A proline set within a helix lay at the heart of the binding site on the target, a DUF86 domain-containing protein from a Phycisphaerales bacterium. Isoleucines and threonines lay beside it, with charged residues around the rim. All structures and outcomes described here were computed, and none was tested by experiment.

Target sequence: MPHKRDDIVILADMLAFAQEVVEFVDGKSWDEYESDTQLRRAVERSVELIGEAARRISREFENSHPDIPWNKIIVQRHRLAHEYDVLDDGIIWSVAIKYVPELITQITPIIDQHTKKSDSTH

Starting nanobody: QVQLQESGGGLVQAGGSLRLSCAASGNISSLSVMGWYRQAPGKEREFVAGITSNAPFYADSVKGRFTISRDNAKNTVYLQMNSLKPEDTAVYYCAAVSKKKPKFYWGQGTQVTVSS

This is the structural model for those sequences.
């Protein structure tokens, strides 16, 4: 059964995988991404892992953070895991350069604030 | 380790424009995402726009009106705000995210007031 502290650990995993995506595409253009199969597979795998982690977040945590697109994240993982023959590189690229960075901005303050709360009795 | 300093806020008539600047100093190579948030009185701080080395991205409420850009030589991120509305009135905060740590940096904020 997930706990509140389990949720923060899961968020940290999501952040680590999200930061991998940003690192992999850093400085890359669409043309470079489209022509680089190894890069595409690396990005696809890290995006899938974000969704794997997101599936494990408690319902209570999801409900308290409705600004995070939990359903979209989980659906994208399903497509990568099960619908590989219909993957659209343009959609994955859009996820990597727009939605993953947006997710990073959404989850990092939660993790950072949790760290400050556990320290902040003084 | 990273400091963010905003400038460019002020009072403007509805339909007008403002340009905000955010100068970053310190270990800026350690940042993955830079962007802007805003907080109106009595409301929660909300995302406005962000930028990576690849592309800008925007909240739906500002798409087509706001443009985020970055000058790497000056380590400065800009927010060009056009077609301003009274509901854009808020304190605007520059923000940045560390590449390696779950660390979120905030600027001190700059007031934008849009009068009708």
């Amino acid at each position: 059964m997930p706990h509140k502290r389990d949720d923060i650990v899961i968020l940290a995993d999501m952040l680590a995988f999200a930061q991998e995506v940003v690192e992999f595409v850093d400085g890359k253009s669409w043309d470079e991404y489209e022509s680089d199969t190894q890069l595409r597979r690396a990005v696809e795998r890290s995006v899938e892992l974000i969704g794997e982690a997101a599936r494990r977040i408690s319902r209570e945590f999801e409900n308290s953070h409705p600004d995070i697109p939990w359903n979209k994240i989980i659906v994208q993982r399903h497509r990568l895991a099960h619908e590989y023959d219909v993957l659209d590189d343009g959609i994955i690229w859009s996820v990597a350069i727009k939605y993953v960075p947006e997710l990073i901005t959404q989850i990092t303050p939660i993790i950072d604030q949790h760290t400050k709360k556990s320290d902040s009795t003084h | 380790q990273v400091q963010l300093q905003e400038s460019g806020g002020g009072l403007v008539q509805a339909g007008g424009s403002l340009r905000l600047s955010c100068a970053a100093s310190g270990n800026i190579s350690s940042l993955s995402v830079m962007g802007w948030y805003r907080q109106a009185p009595g409301k929660e701080r909300e995302f406005v726009a962000g930028i990576t080395s690849n592309a800008p991205f925007y909240a739906d409420s500002v798409k087509g009106r706001f443009t985020i850009s970055r000058d790497n030589a000056k380590n400065t991120v800009y927010l060009q705000m056009n077609s301003l509305k009274p509901e854009d009135t808020a304190v605007y905060y520059c923000a940045a995210v560390s590449k390696k740590k779950p660390k979120f940096y905030w600027g001190q904020g700059t007031q934008v007031t849009v009068s009708s």

That proline, target Pro101, was covered by Thr52 and Phe57 of the binder's CDR2 loop, while binder Ser53 and Asn54 hydrogen-bonded to the target stretch from Val25 to Lys28. Binder Val33, Tyr37, Val97, Pro102 and Phe104 lined the target helix from Ile104 to Asp112. Each mutant was compared with its parent, the best design up to that point.

## Mutant 1: CDR2 and Pro102

The T52V/N54F/F57L/P102N mutant was predicted to bind far less strongly. In the parent, binder Asn54 hydrogen-bonded to the backbone of target Val25 and Lys28, which a phenylalanine side chain cannot do. That may have mattered, but the mutant could not be placed reliably on the target, and no single swap could be blamed.

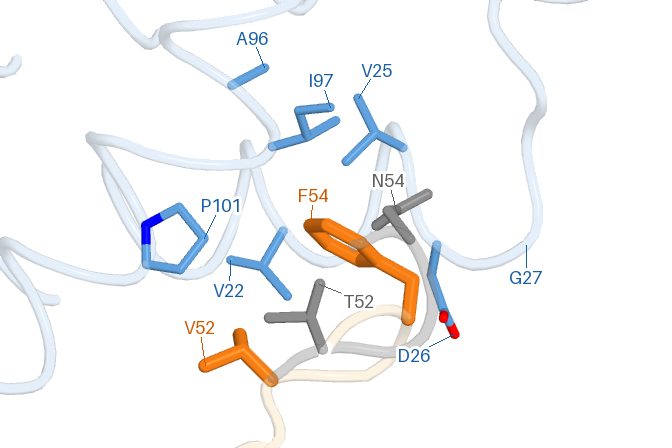
N54F and T52V, with old side chains in gray, new ones in orange, and target residues including Val25, Ile97 and Pro101 in blue. Here and below, any dashes link polar atoms that lie close in one sampled model; only those that persist from model to model count as bonds in the text.

## Mutant 2: Phe57 and CDR3

The predicted verdict on F57H/S98N/K99Y/P102G was greatly reduced binding. No dependable complex emerged. Histidine made the binder's ring against target Pro101 and Glu102 more polar, while glycine removed the proline that had rested on target Ile111 and may have loosened CDR3.

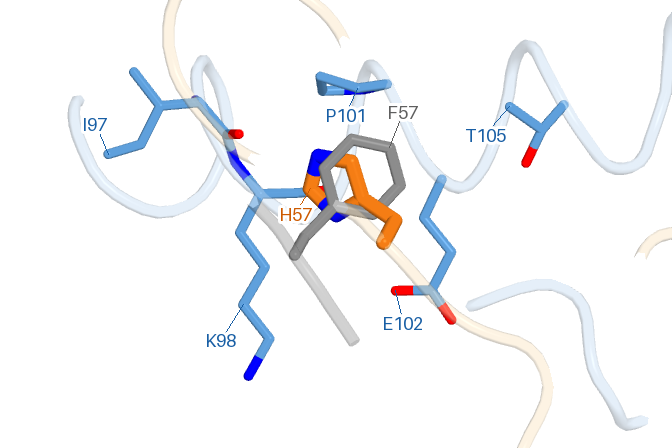
F57H beside target Pro101, Glu102 and Thr105.

## Mutant 3: Alanine at 56

For P56A, predicted binding moved downward. Neither residue kept up contact with the target. Elsewhere, binder Val33 gained contact with target Ile104, and binder Phe104 lost its backbone hydrogen bond to target Asp112. Proline restricts the backbone, so it may have helped indirectly by shaping CDR2.

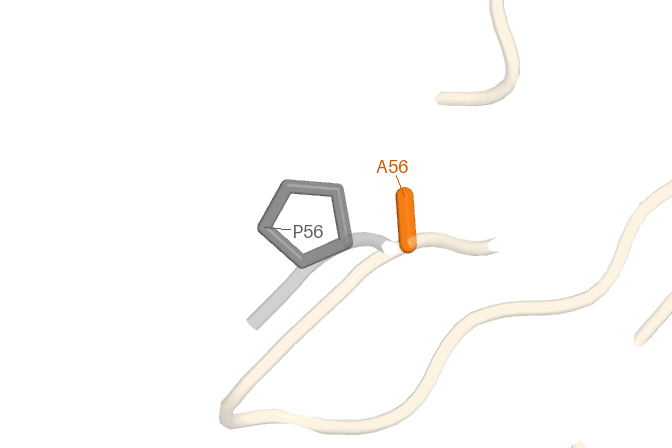
P56A, with no target residue near enough to be drawn.

## Mutant 4: Isoleucine at 97

The V97I mutant was predicted to bind less strongly. Isoleucine met target Ile104, Thr105 and Thr108, just as valine had. Binder Pro102 gained target Leu15, but binder Val33 and Phe104 came off target Thr105, and the backbone bond from Phe104 to target Asp112 disappeared. Among these particular neighbours, the extra carbon seemed to disturb the packing.

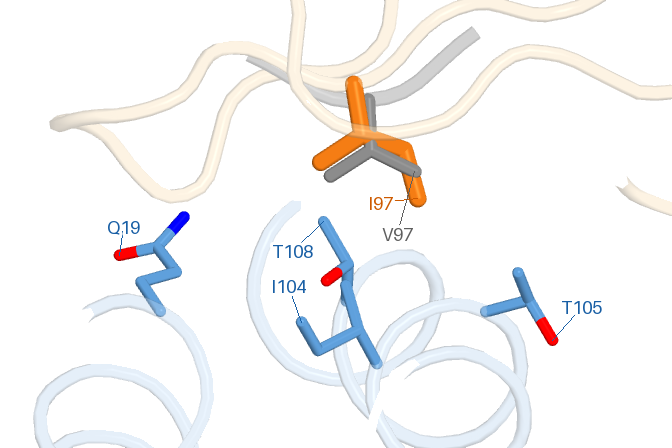
V97I beside target Ile104, Thr105 and Thr108.

## Mutant 5: Larger side chains in each loop

The computed verdict on S32R/S53Y/V97I/F104Y was much weaker binding. Binder Ser32 had hydrogen-bonded to target Gln19, and Ser53 to target Asp26 and Gly27. Larger residues could have upset those bonds or crowded the helix, but the modelled arrangement was too uncertain to tell.

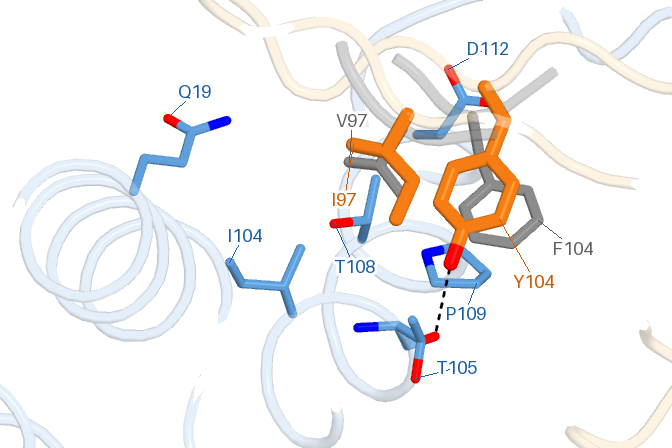
F104Y and V97I near target Thr105, Thr108, Pro109 and Asp112.

## Mutant 6: Isoleucine at 104

With F104I, predicted binding moved upward, and this mutant became the parent. Phenylalanine had lain across target Thr105, Thr108 and Pro109. Isoleucine settled against target Pro109 and Asp112, giving up the backbone hydrogen bond to the latter, while binder Val33 shifted from target Thr105 to target Ile104. A compact, branched hydrophobe apparently fitted this helix surface better than a broad ring, although the contacts alone did not show why.

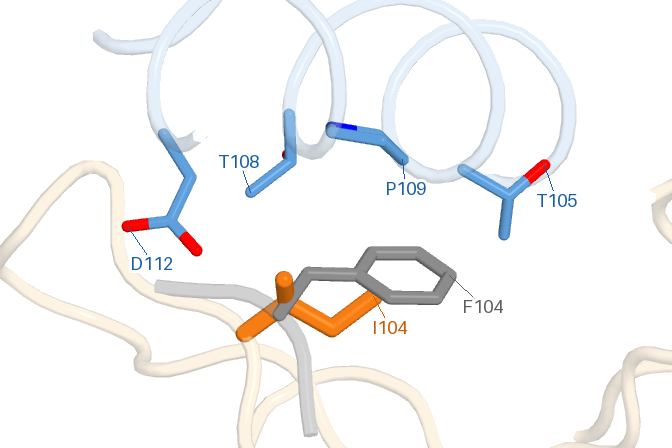
F104I beside target Thr105, Thr108, Pro109 and Asp112.

## Mutant 7: Valine at 57 with CDR3 swaps

The F57V/S98T/P102V/I104Y mutant was expected to bind much more weakly. The parent's Phe57 now spanned target Pro101, Glu102 and Thr105, a reach valine would struggle to match, and tyrosine returned a ring to binder position 104. Either could have contributed, but there was no trustworthy structure to inspect.

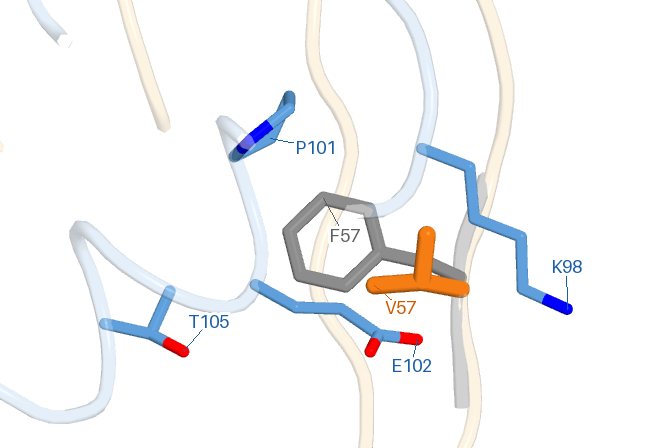
F57V laid onto the parent's pose, near target Pro101, Glu102 and Thr105.

## Mutant 8: Aromatics at 52 and 97

The verdict on S32L/T52F/V97W/S98K was sharply reduced binding in the prediction. Binder Phe52 spread over target Val22, Val25, Asp26, Ile97 and Pro101, and binder Trp97 added a hydrogen bond to target Thr108. However, binder Ser53 lost its bonds to target Asp26 and Gly27, and positions 32 and 98 lost theirs to target Gln19, which bonded to binder Lys101 instead. The added bulk may have won new contacts by displacing well-fitted polar ones.

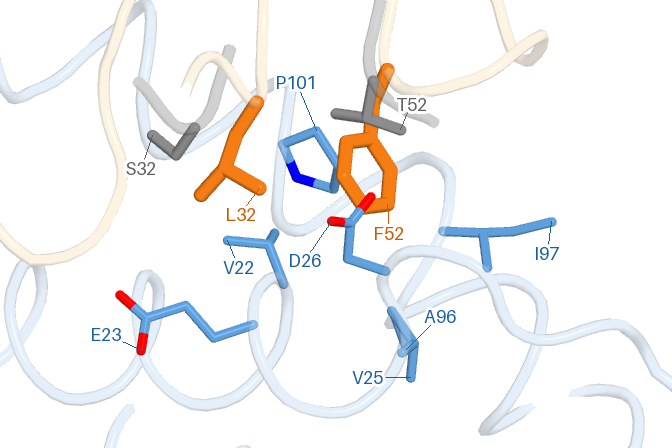
T52F and S32L near target Val22, Val25, Asp26 and Pro101.

## Mutant 9: Arginine at 53

For S53R, predicted binding stayed about level, and the parent was kept. Serine had hydrogen-bonded to target Asp26 and the Gly27 backbone, whereas arginine formed a salt bridge with Asp26 and leaned on Gly27. This looked like an even trade, perhaps because a salt bridge must pay for displacing water and ordering a long side chain.

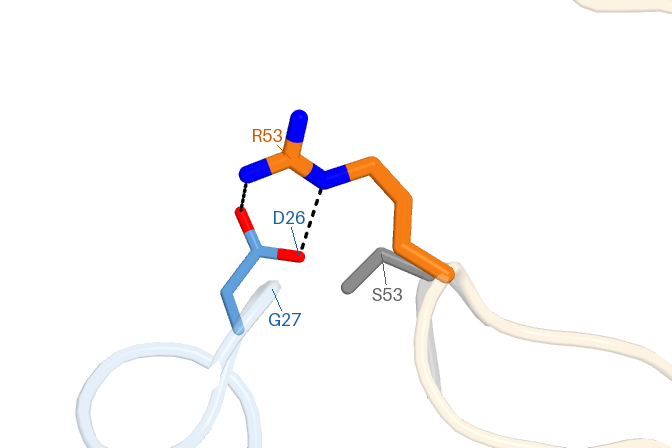
S53R beside target Asp26 and Gly27.

## Mutant 10: Tyrosine at 57

The F57Y mutant was predicted to bind less tightly. The ring still covered target Pro101, Glu102 and Thr105, and its hydroxyl added a hydrogen bond to the Pro101 backbone. The contacts did not explain the decline, though taking the hydroxyl out of water may have cost more than the bond returned.

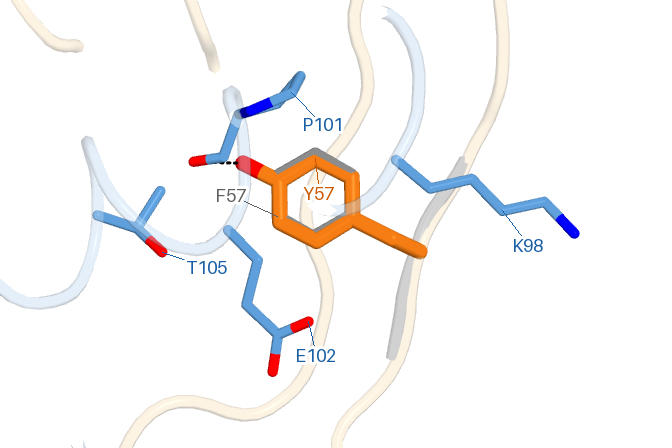
F57Y beside target Lys98, Pro101, Glu102 and Thr105.

## Mutant 11: Valine at 55

The modelled verdict on A55V was reduced binding. Alanine had only grazed target Ile97. Valine pressed against it, but neighbouring binder Asn54 lost its packing with target Val25 and Ile97, suggesting that the new contact displaced more useful ones.

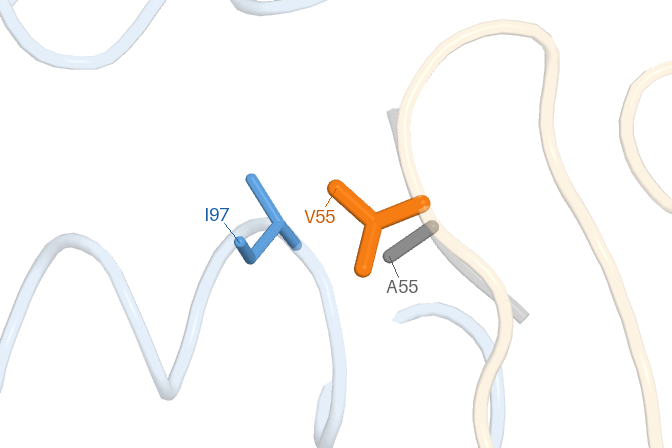
A55V beside target Ile97.

## Mutant 12: Phenylalanine at 102

P102F sent predicted binding downward. Proline had sat on target Ile111, while phenylalanine reached instead to target Ala12, Leu15 and Ala16, and binder Ile104 picked up target Thr108. These gains apparently did not make up for losing the Ile111 contact or proline's hold on the loop's shape.

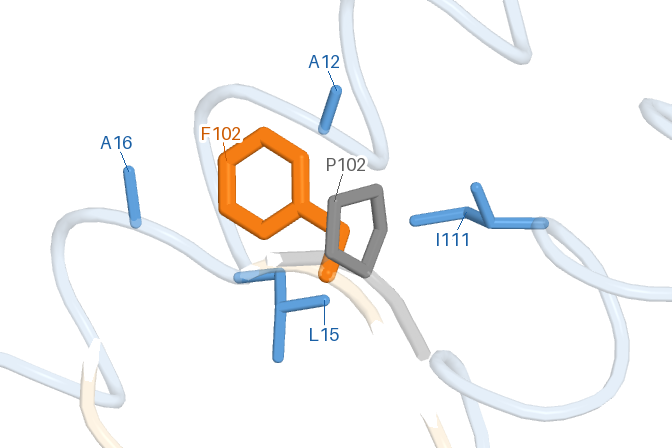
P102F among target Ala12, Leu15, Ala16 and Ile111.

## Mutant 13: One proline in, one out

The A55P/F57L/K99N/P102S mutant was expected to bind far more weakly. It removed the binder's aromatic ring from target Pro101 and its proline from target Ile111, and put a new backbone constraint into CDR2. Its position on the target was unresolved, so these remained only possible causes.

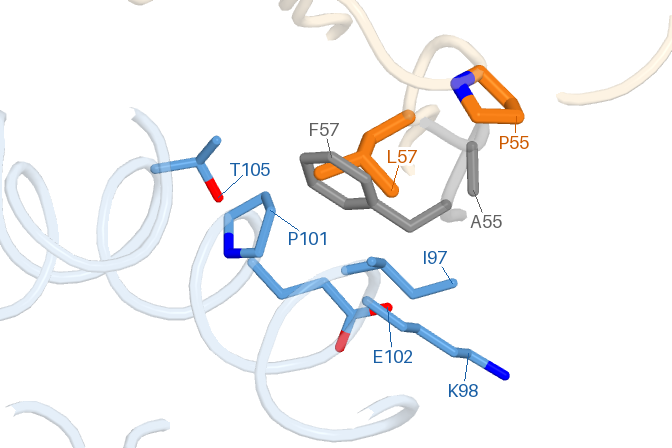
F57L and A55P near target Ile97, Pro101 and Glu102.

## Mutant 14: Lysine at 104

The predicted verdict on I104K was a large loss of binding. Lysine touched target Thr108 in place of Pro109 and Asp112, and formed no salt bridge with that nearby aspartate. Binder Val97 also left target Thr108, and binder Ser32 lost its bond to target Gln19. A flexible, charged chain seemed a poor substitute for compact nonpolar packing here.

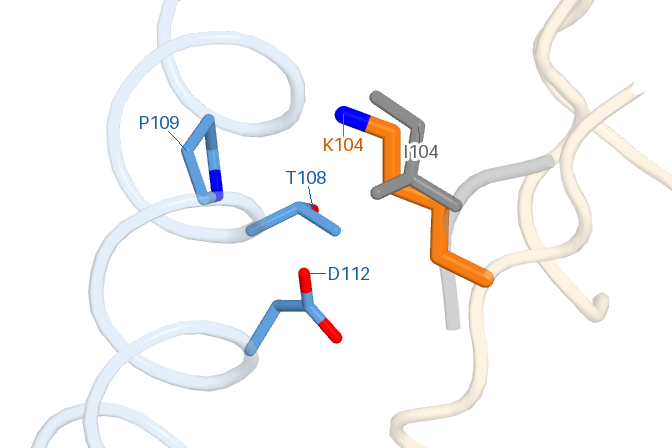
I104K beside target Thr108, Pro109 and Asp112.

## Mutant 15: CDR2 and Lys99

With S53G/N54R/F57I/K99V, expected binding fell steeply. No credible binding geometry was found. The swaps replaced the binder serine and asparagine that had held the target from Val25 to Lys28, along with the ring over target Pro101, so CDR2 plausibly lost much of its grip.

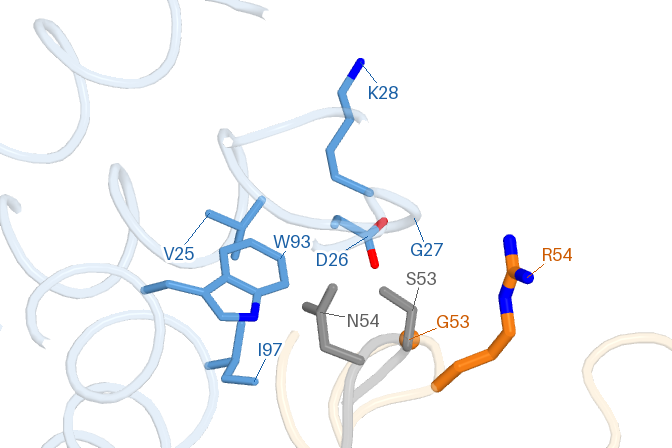
N54R and S53G near target Val25, Asp26, Gly27 and Lys28.

## Mutant 16: Positions 32, 52, 53 and 99

The S32T/T52P/S53Y/K99M mutant was predicted to bind much less strongly. Proline could have bent CDR2 where binder Thr52 had met target Pro101, and tyrosine was unlikely to copy serine's short-range bonds to target Asp26 and Gly27. The complex was too uncertain to confirm either idea.

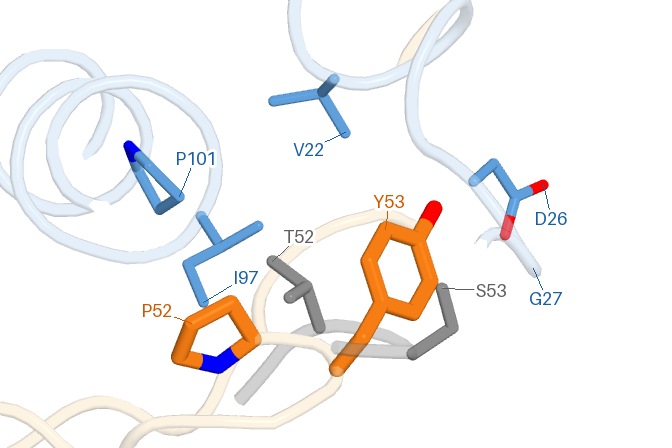
S53Y and T52P near target Asp26, Gly27 and Pro101.

## Mutant 17: CDR2 and position 104

The computed verdict on T52D/S53I/F57M/I104T was greatly reduced binding. Aspartate brought charge toward nonpolar target Pro101, isoleucine removed the hydroxyl facing target Asp26, methionine replaced a flat ring, and threonine offered target Pro109 less nonpolar surface. With no settled structure, their effects could not be separated.

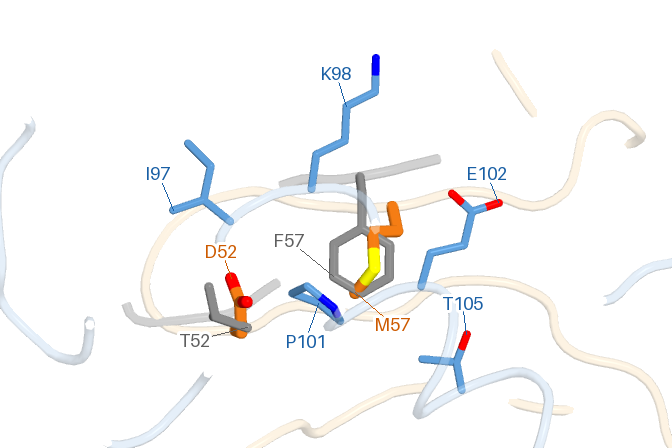
F57M and T52D near target Ile97, Pro101, Glu102 and Thr105.

## Mutant 18: Val33 and CDR3

For V33I/V97I/K100R/K103V, predicted binding moved upward, and all four swaps were carried forward. Binder Val33 had touched target Ile104, and Ile33 extended that to Pro101 and Thr105. Binder Ile97 kept target Ile104 and Thr108 and added Thr105. Binder Arg100 formed a salt bridge with target Glu23, where lysine had found no lasting partner.

Binder Val103, like the lysine before it, only brushed target Thr108 and Asp112. Target Gln19 exchanged its hydrogen bond with binder Ser32 for one with the backbone of binder Lys101. Fuller packing and the new charge pair were plausible contributors, but neither was isolated. V97I alone had lowered predicted binding in the starting design, so either its new neighbours suited it or the other swaps outweighed its cost.

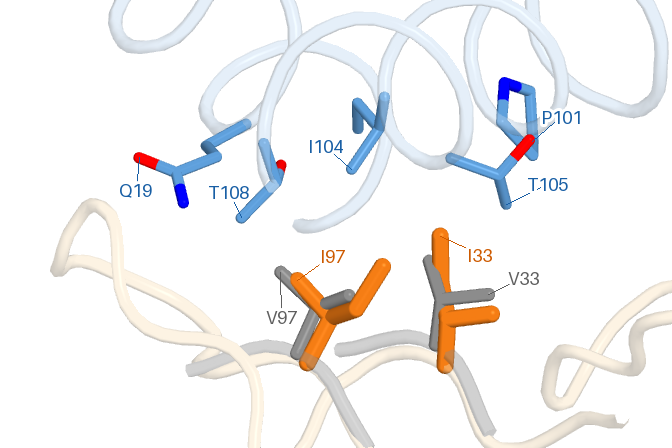
V97I and V33I near target Pro101, Ile104, Thr105 and Thr108.

## What the predictions favored

The best design overall was V33I/V97I/K100R/K103V/F104I, predicted to bind far better than the starting nanobody.

Final nanobody: QVQLQESGGGLVQAGGSLRLSCAASGNISSLSIMGWYRQAPGKEREFVAGITSNAPFYADSVKGRFTISRDNAKNTVYLQMNSLKPEDTAVYYCAAISKRKPVIYWGQGTQVTVSS

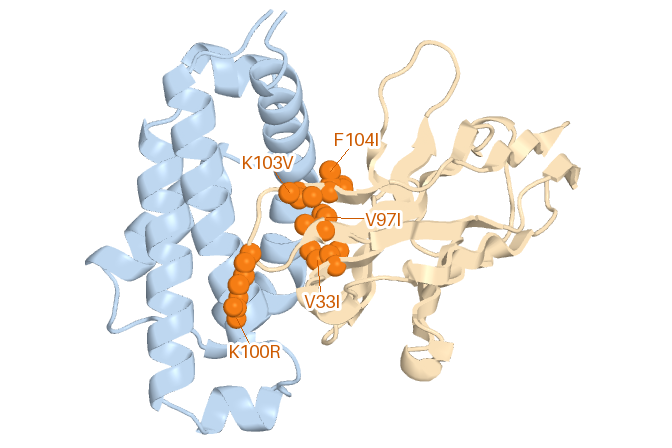
The whole final complex, with the target in pale blue, the binder in pale orange and side chains that differ from the start as orange spheres.

Along the target helix from Pro101 to Asp112, the predictions favored closely fitted nonpolar side chains. Binder position 104 did better with isoleucine than with phenylalanine or lysine, position 57 with phenylalanine than with tyrosine, and position 102 with proline than with phenylalanine. Isoleucines at binder positions 33 and 97 filled out this surface beside framework Tyr37 and Phe47, though they were favored only as part of a combination.

The target's polar edge, from Gln19 to Lys28, called for matching polar partners. The best design held it with binder Ser53 and Asn54, the CDR3 backbone at 98 and 101, and Arg100 opposite target Glu23. Arginine served about as well as serine at 53, and the binder's small Ala55 and rigid Pro56 were better kept.

The predictions argued against charge at binder position 104 and against heavy remodelling of CDR2, since every multiple mutant that altered this loop fared far worse, including the one with large aromatics at 52 and 97. An added contact was no guarantee of stronger predicted binding, especially when a neighbour lost its own.